The target is a bacterial DUF551 domain-containing protein, shown here as a chain that may be one domain of it. Its site combines a largely hydrophobic helical face with neighbouring strands and loops.

Target sequence: MKIEIEQIIIDHFDRKLSLGEAVTKILRLCNVSGWVAYDCNKPGTRPKAYGKYFVCRKDGKIHWETWNGSGWAYNEKVITHWQEVEPPSH

Starting nanobody, numbered sequentially along the chain: QVQLVESGGGSVQAGGSLRLSCAASGSDFVFQIVGWFRQAPGKEREGVAALLVGYGKTYYADSVKGRFTVSLDNAKNTVYLQMNSLKPEDTALYYCAALVFPISGSSSSKFSFYWGQGTQVTVSA

A model of the two together, with the target as the first chain:
Amino acid sequence: MKIEIEQIIIDHFDRKLSLGEAVTKILRLCNVSGWVAYDCNKPGTRPKAYGKYFVCRKDGKIHWETWNGSGWAYNEKVITHWQEVEPPSH
Amino acid sequence: QVQLVESGGGSVQAGGSLRLSCAASGSDFVFQIVGWFRQAPGKEREGVAALLVGYGKTYYADSVKGRFTVSLDNAKNTVYLQMNSLKPEDTALYYCAALVFPISGSSSSKFSFYWGQGTQVTVSA
């Protein structure tokens, strides 16, 4: 996620992407599905299954994180949102 | 929602300096990317500077490297562009832009770009 976003920014400054193309690519990358606001005290806000999810943290970082069925494997205290992402078909 | 309001534009002679500010207001949010863009008469809008906030990485157009510095004051929700050694070629309408993510509100949480209305910078020879 970070590497892909950085490359889009670089490509814009290298004139390989227009501003509109860069903005469109970033928005698609960040909003693959709907983001869910996580509250450890609200079961309806938890992932339904063990697995890896995209997460957003209080500091704005986005990365893969494992939901172990009852909590996030790492970064539990700073994860604010998660997103279920289907693997690319290609 | 987030609003971005630029200020600090104006007229200055070549070699001078200006500091642009972009104050962000609205619901609670986290900055992901902040940037400055400009549009000169008869030209397309182009990137000037960008900051990838969580990682502290900055990017500049070749034409402004060494002269312009982008920064962010998270406590004030304000993005800055320090412009030094200004040239007539820097004359343009300057826009700030930000990719943000809201901290609260579950029903419409997504990354969104917001743009300011722009502030005019005019550099005379």

All structures and changes in binding described here come from computation, not measurement. Each mutant is built on the current lead, initially the starting nanobody, and compared with it.

F111K replaces a CDR3 phenylalanine that rests against the target's Cys30, Trp35 and Ile62 and makes a backbone hydrogen bond to Asn31. The predicted interaction between the target and this mutant suffers. No reliable pose emerges, but a charged side chain is probably a poor match for so nonpolar a patch.

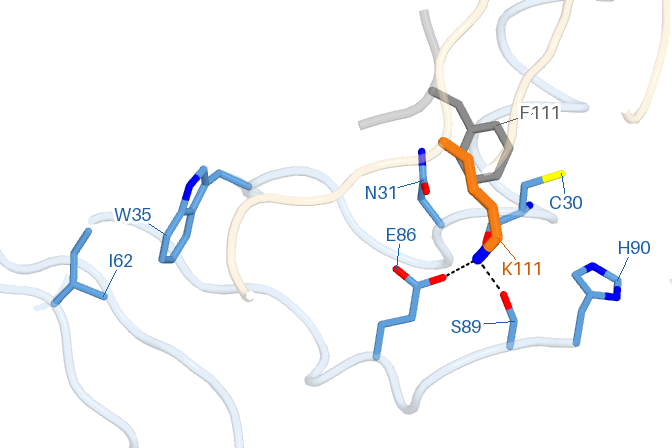
F111K near target Cys30, Asn31, Trp35 and Ile62, with the old side chain gray, the new one orange and target residues blue. The close-ups each come from a single predicted structure, whose polar contacts are dashed; the text goes by what most predictions agree on, which may be fewer bonds.

K57Y and P102G come together. Lys57 in CDR2 forms a salt bridge with the target's Glu6, while Pro102 in CDR3 grazes the target's His81. The mutant's modelled interaction loses a great deal of strength against the current lead, and its placement is uncertain. The lost charge, a floppier CDR3 or both could be responsible.

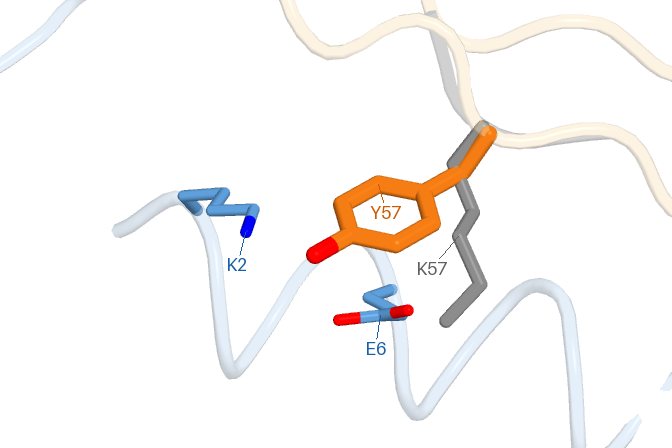
K57Y beside target Lys2 and Glu6, with the mutant overlaid on the earlier design's pose.

Y59I changes a CDR2 tyrosine that hydrogen-bonds to the target's Glu6 and lies across Glu6, Ile9, Ile10 and Phe13. What it does, basically, is leave predicted binding about as it was, so Tyr59 stays. Isoleucine covers the same residues without the hydrogen bond. Nonpolar coverage may matter more than the hydroxyl, although neighbouring contacts also shift.

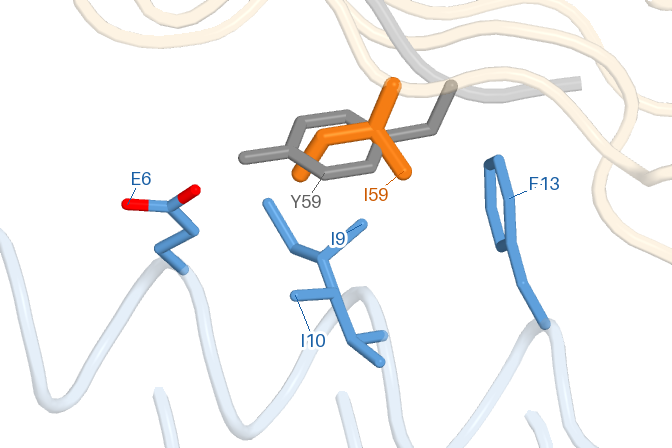
Y59I among target Glu6, Ile9, Ile10 and Phe13.

S106G removes a CDR3 serine side chain with no lasting hold on the target. The computed interaction is essentially unaffected, and the substitution is not kept. Glycine only brushes the target's Ala37 and His81, which suggests a peripheral position.

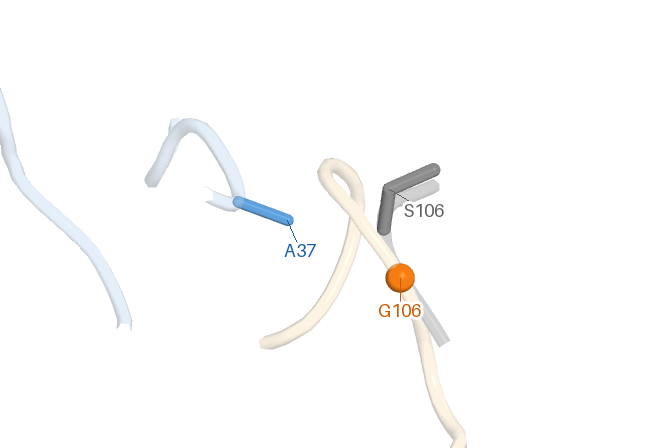
S106G near target Ala37.

Y59T puts threonine in place of the tyrosine that spans the target's Glu6, Ile9, Ile10 and Phe13. The predicted interaction loses strength against the current lead, and the mutant cannot be placed with confidence. Since isoleucine is tolerated, threonine is probably too small and polar to cover this stretch of helix.

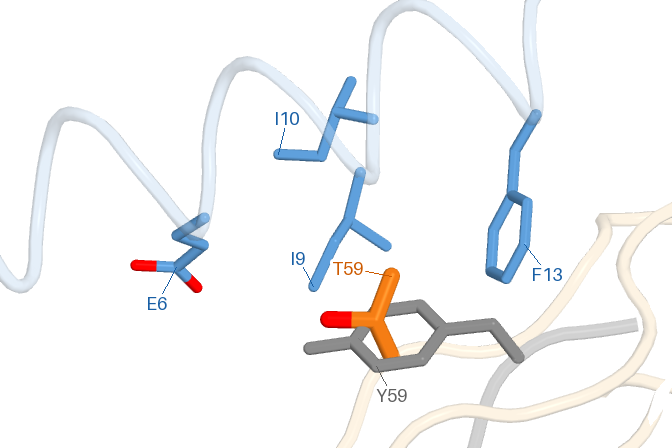
Y59T with target Glu6, Ile9, Ile10 and Phe13.

Q32L alters a CDR1 glutamine that sits against the target's Gly60. Its effect is to boost predicted binding, and this mutant becomes the current lead. Leucine meets the target's Ile62 instead, plausibly a better partner for a hydrocarbon than for an amide. The binder's Leu99 also reaches target Leu27, while framework contacts with target His12 and Leu19 and the contact of binder Phe113 with target Ile26 drop away.

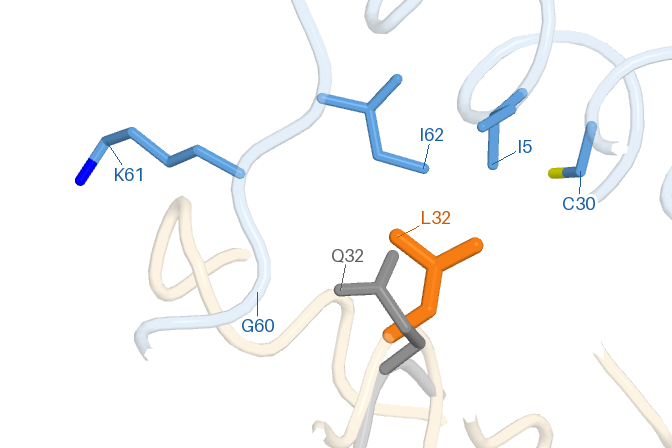
Q32L amid target Ile5, Cys30, Gly60, Lys61 and Ile62.

I103V and F113K both fall in CDR3, where Ile103 leans on the target's Thr80 and His81 and Phe113 on its Val23. The modelled interaction suffers badly, and no trustworthy pose is found. Putting a charge against a hydrophobic helix seems the harsher change, but the shorter valine may contribute too.

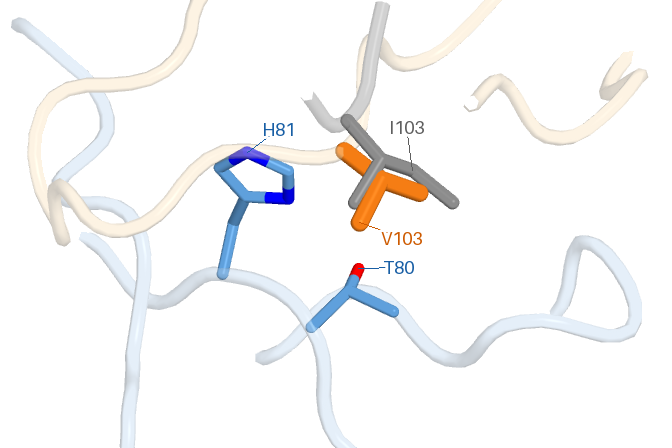
I103V by target Thr80 and His81, with the mutant superimposed on the earlier design's pose.

S107G trims a CDR3 serine that makes no consistent target contact. The computed interaction keeps roughly the strength of the current lead, which is retained. Glycine is just as detached, so there is apparently little here to lose.

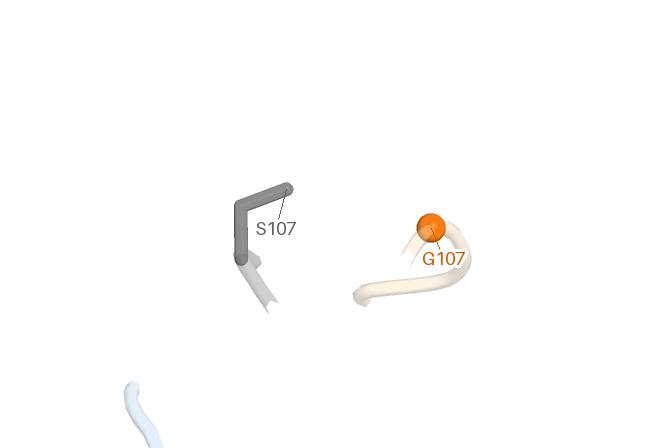
S107G, with the old binder overlaid on the new pose and no target residue near enough to draw.

F101L exchanges a CDR3 ring that nestles against the target's Trp35, Cys56 and His81. This raises predicted binding, and the mutant takes over as the current lead. Leucine keeps those partners, while the binder's Pro102 gains a backbone hydrogen bond to target His81 and its Val30 reaches target Thr80. The smaller hydrophobe may let both loops settle closer.

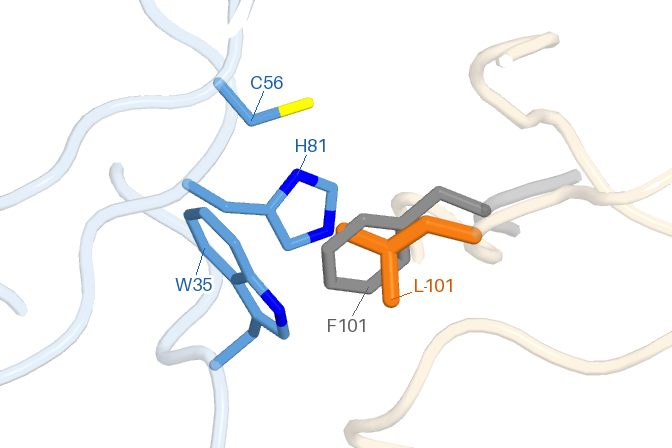
F101L against target Trp35, Cys56 and His81.

L32W enlarges the CDR1 leucine that contacts the target's Ile62. The predicted interaction suffers, so leucine stays. Tryptophan touches more of the target, adding Met1, Trp35 and Cys56, but the binder's Gly54 and Tyr55 lose their hydrogen bonds to target Lys61 and Ile62. The bulky ring probably pushes CDR2 off that strand, costing more than the added contact repays.

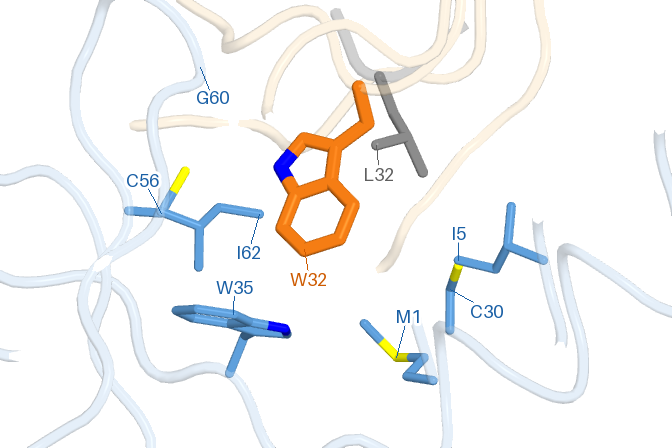
L32W surrounded by target Met1, Ile5, Cys30, Trp35, Cys56, Gly60 and Ile62.

F31M is paired with K57G. Phe31 in CDR1 skims the target's Gly60, while Lys57 contacts and forms a salt bridge with the target's Glu6, close to the like charge of Lys2. The modelled interaction loses much of its strength against the current lead. Methionine is as marginal as the phenylalanine, glycine lets go of the target, and the hydrogen bond from binder Gly54 to target Lys61 disappears. Losing Lys57 is the likelier cause, though neither substitution is isolated.

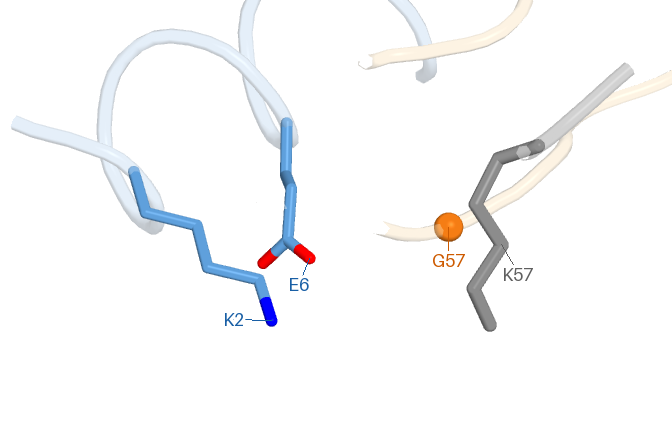
K57G near target Lys2 and Glu6.

V30A shortens a CDR1 valine that fits against the target's Cys56, Lys58 and Thr80. What it does is reduce predicted binding. Alanine makes only glancing contact with target Cys56, Arg57 and Lys58, and binder Gly54 again loses its bond to target Lys61. Valine's branches seem to fill a space that a methyl group cannot.

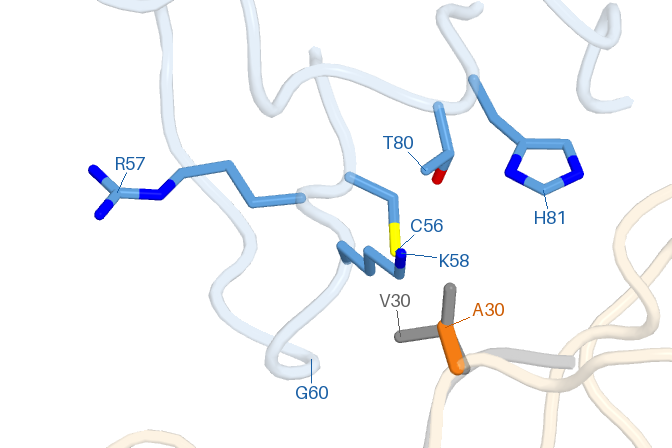
V30A facing target Cys56, Arg57, Lys58, Gly60, Thr80 and His81.

I103Y and S108T arrive together in CDR3. Ile103 lies on the target's Thr80 and His81, whereas Ser108 has no stable partner. The computed interaction benefits, making this mutant the current lead. Tyrosine keeps the old contacts and extends to the target's Ala37, and threonine settles on its Gly34 and Trp35. Both add surface against the same target loop, so either or both may explain the gain.

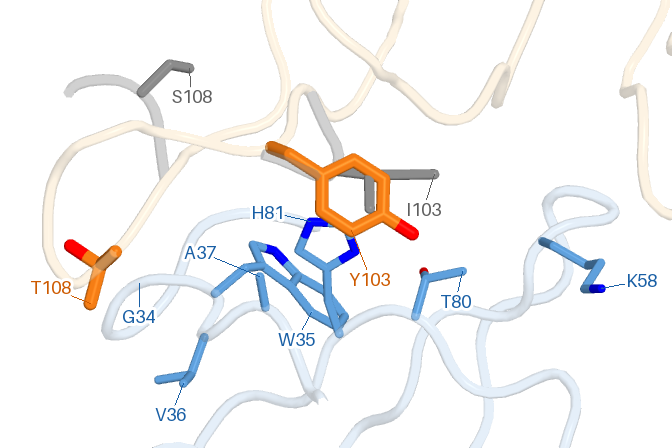
I103Y and S108T with target Gly34, Trp35, Val36, Ala37, Lys58, Thr80 and His81.

T108V swaps a hydroxyl for a methyl on the threonine now touching the target's Gly34 and Trp35. The predicted interaction keeps about the strength of the current lead, and threonine remains. Valine makes the same contacts, implying that the shared branched shape counts for more than the hydroxyl.

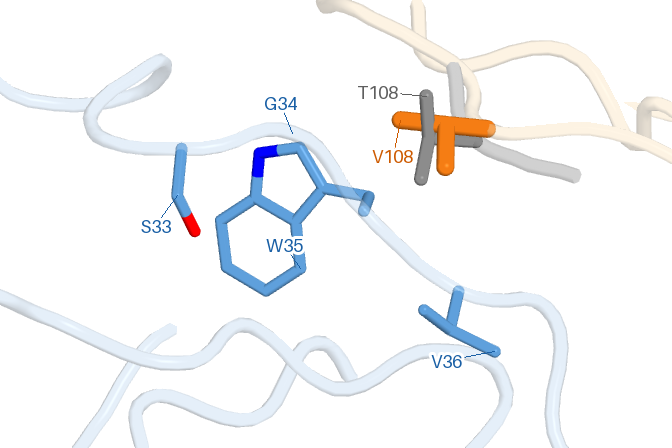
T108V alongside target Ser33, Gly34, Trp35 and Val36.

S107G is tried again, with the binder's Ser107 now lightly touching the target's Trp35 and Val36. It leaves modelled binding much as it was and is not adopted. Glycine keeps the same faint contacts, so the serine side chain probably adds little.

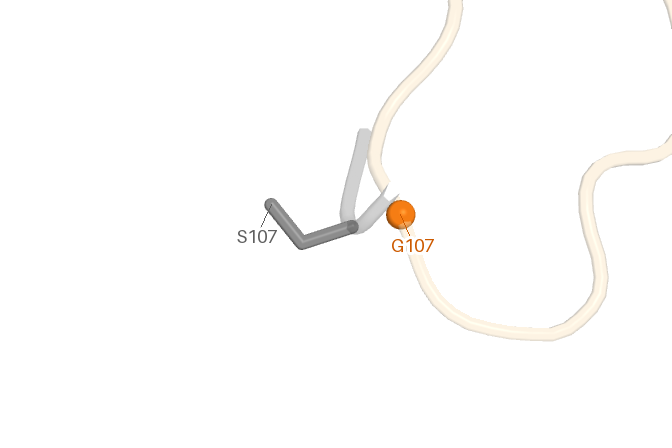
S107G, with no target residue within drawing range.

L32Q restores the original glutamine where leucine meets the target's Ile62. The predicted interaction suffers, and Leu32 is kept. Glutamine touches target Gly60 and Ile62, but the binder's Leu99 gives up target Ile26 and Leu27, which its Phe113 picks up. Together with the tryptophan result, this points to a position suited to a medium-sized hydrophobe.

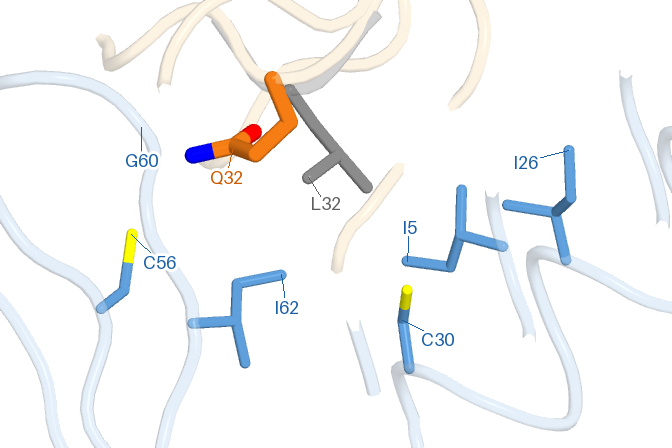
L32Q among target Ile5, Ile26, Cys30, Cys56, Gly60 and Ile62.

F111K is revisited on the current lead, where Phe111 still sits on the target's Cys30, Trp35 and Ile62 with a backbone bond to Asn31. The computed interaction loses strength heavily. Lysine finds no lasting contact, and the binder's Val30, Ile33 and Leu99 lose their grip on target Cys56, Ile9 and Ile26, respectively. The ring appears to anchor more than its immediate surroundings.

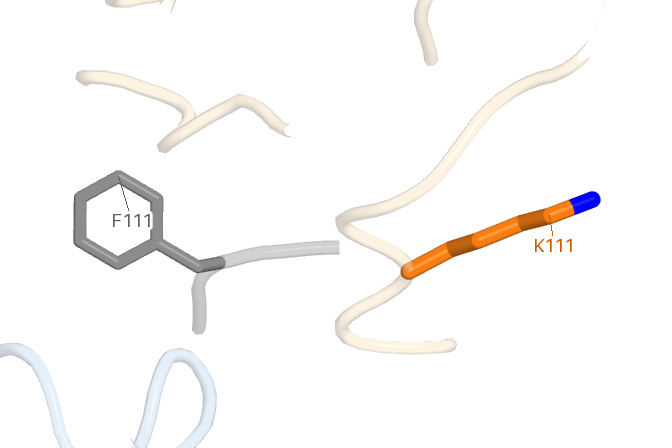
F111K, with the old binder superimposed on the new pose and no target residue close enough to show.

G54K adds a long side chain to a CDR2 glycine whose backbone hydrogen-bonds to the target's Asp59 and Lys61. The effect is to cut predicted binding sharply. Lysine lies against target Asp59, Gly60 and Lys61, but the hydrogen bonds are gone, and binder Val30 leaves target Cys56 and Thr80. Glycine likely permits a close backbone approach that lysine obstructs, even with an aspartate nearby.

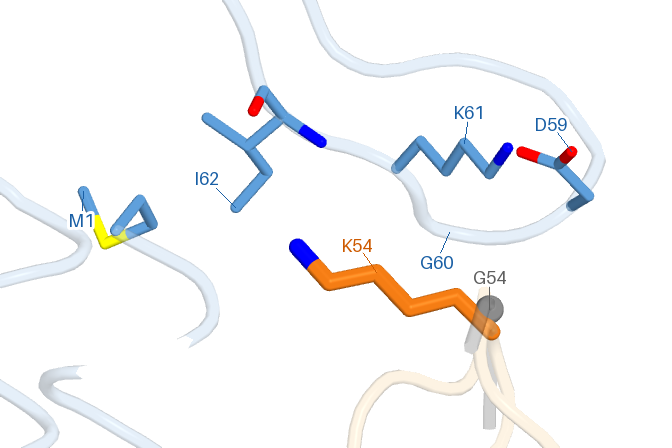
G54K beside target Met1, Asp59, Gly60, Lys61 and Ile62.

F31Q makes a polar residue of the CDR1 phenylalanine that grazes the target's Asp59 and Gly60. The modelled interaction is largely unaffected, and the current lead stands. Glutamine just brushes target Gly60, and binder Phe113 replaces Leu99 on target Ile26 and Leu27. Position 31 seems to lie at the rim, which also fits Lys57 mattering more in the earlier F31M and K57G pair.

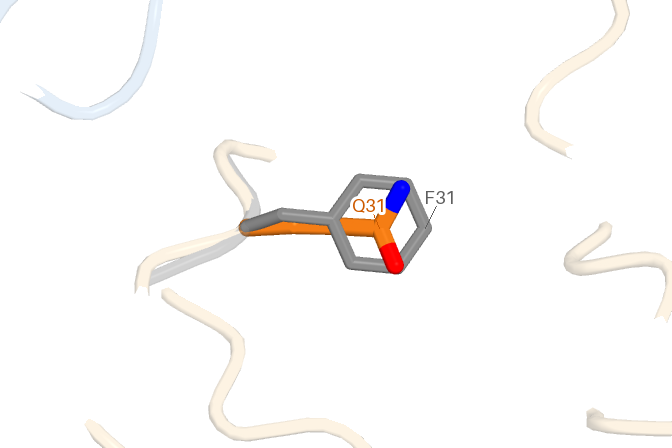
F31Q, with no target residue near enough to be drawn.

The best design overall carries Q32L, F101L, I103Y and S108T. It is predicted to bind far better than the starting nanobody, with a confidently modelled interface.

Final sequence: QVQLVESGGGSVQAGGSLRLSCAASGSDFVFLIVGWFRQAPGKEREGVAALLVGYGKTYYADSVKGRFTVSLDNAKNTVYLQMNSLKPEDTALYYCAALVLPYSGSSTSKFSFYWGQGTQVTVSA

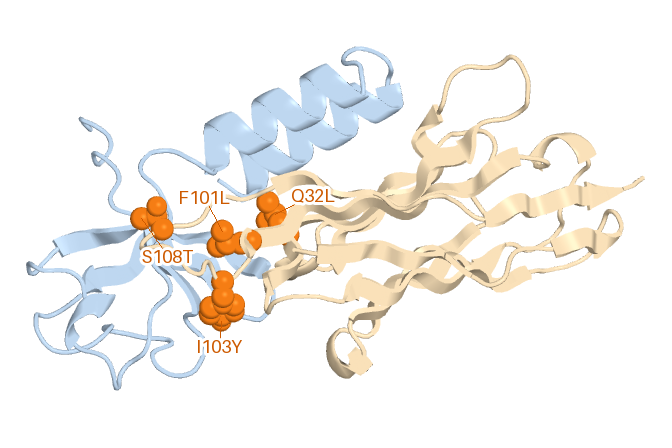
The whole final complex, with the target pale blue, the binder pale orange and the side chains that differ from the start as orange spheres.

The predictions favor a binder that fills the patch around the target's Cys30, Trp35, Cys56 and Ile62 with well-sized hydrophobes. That means phenylalanine at binder position 111, leucine at 32 and 101, and valine at 30. Extra bulk is no guarantee, as leucine outperforms tryptophan at 32 and phenylalanine at 101. Tyrosine at 103 and a small branched residue at 108 are favored as a pair, covering the target's loop from Gly34 to Ala37.

On the target's helices, the models favor a sizeable, mostly nonpolar residue at binder position 59, either tyrosine or isoleucine, over target Ile9, Ile10 and Phe13. The binder's Ile33, Phe37, Leu99, Phe113 and Trp115 complete that coverage, though none is tested alone. Binder Gly54 is best left to make its backbone bonds to target Asp59 and Lys61. Lys57 is also worth keeping, with some doubt: it is only ever changed alongside another residue, and its salt bridge to target Glu6 is not evident in the final model.

Binder positions 31, 106 and 107 tolerate the single substitutions tried. What the predictions disfavor is charge on the hydrophobic patches, shrinking the side chains at 30 or 59 to alanine or threonine respectively, and bulk that disturbs the hydrogen bonds between CDR2 and the target.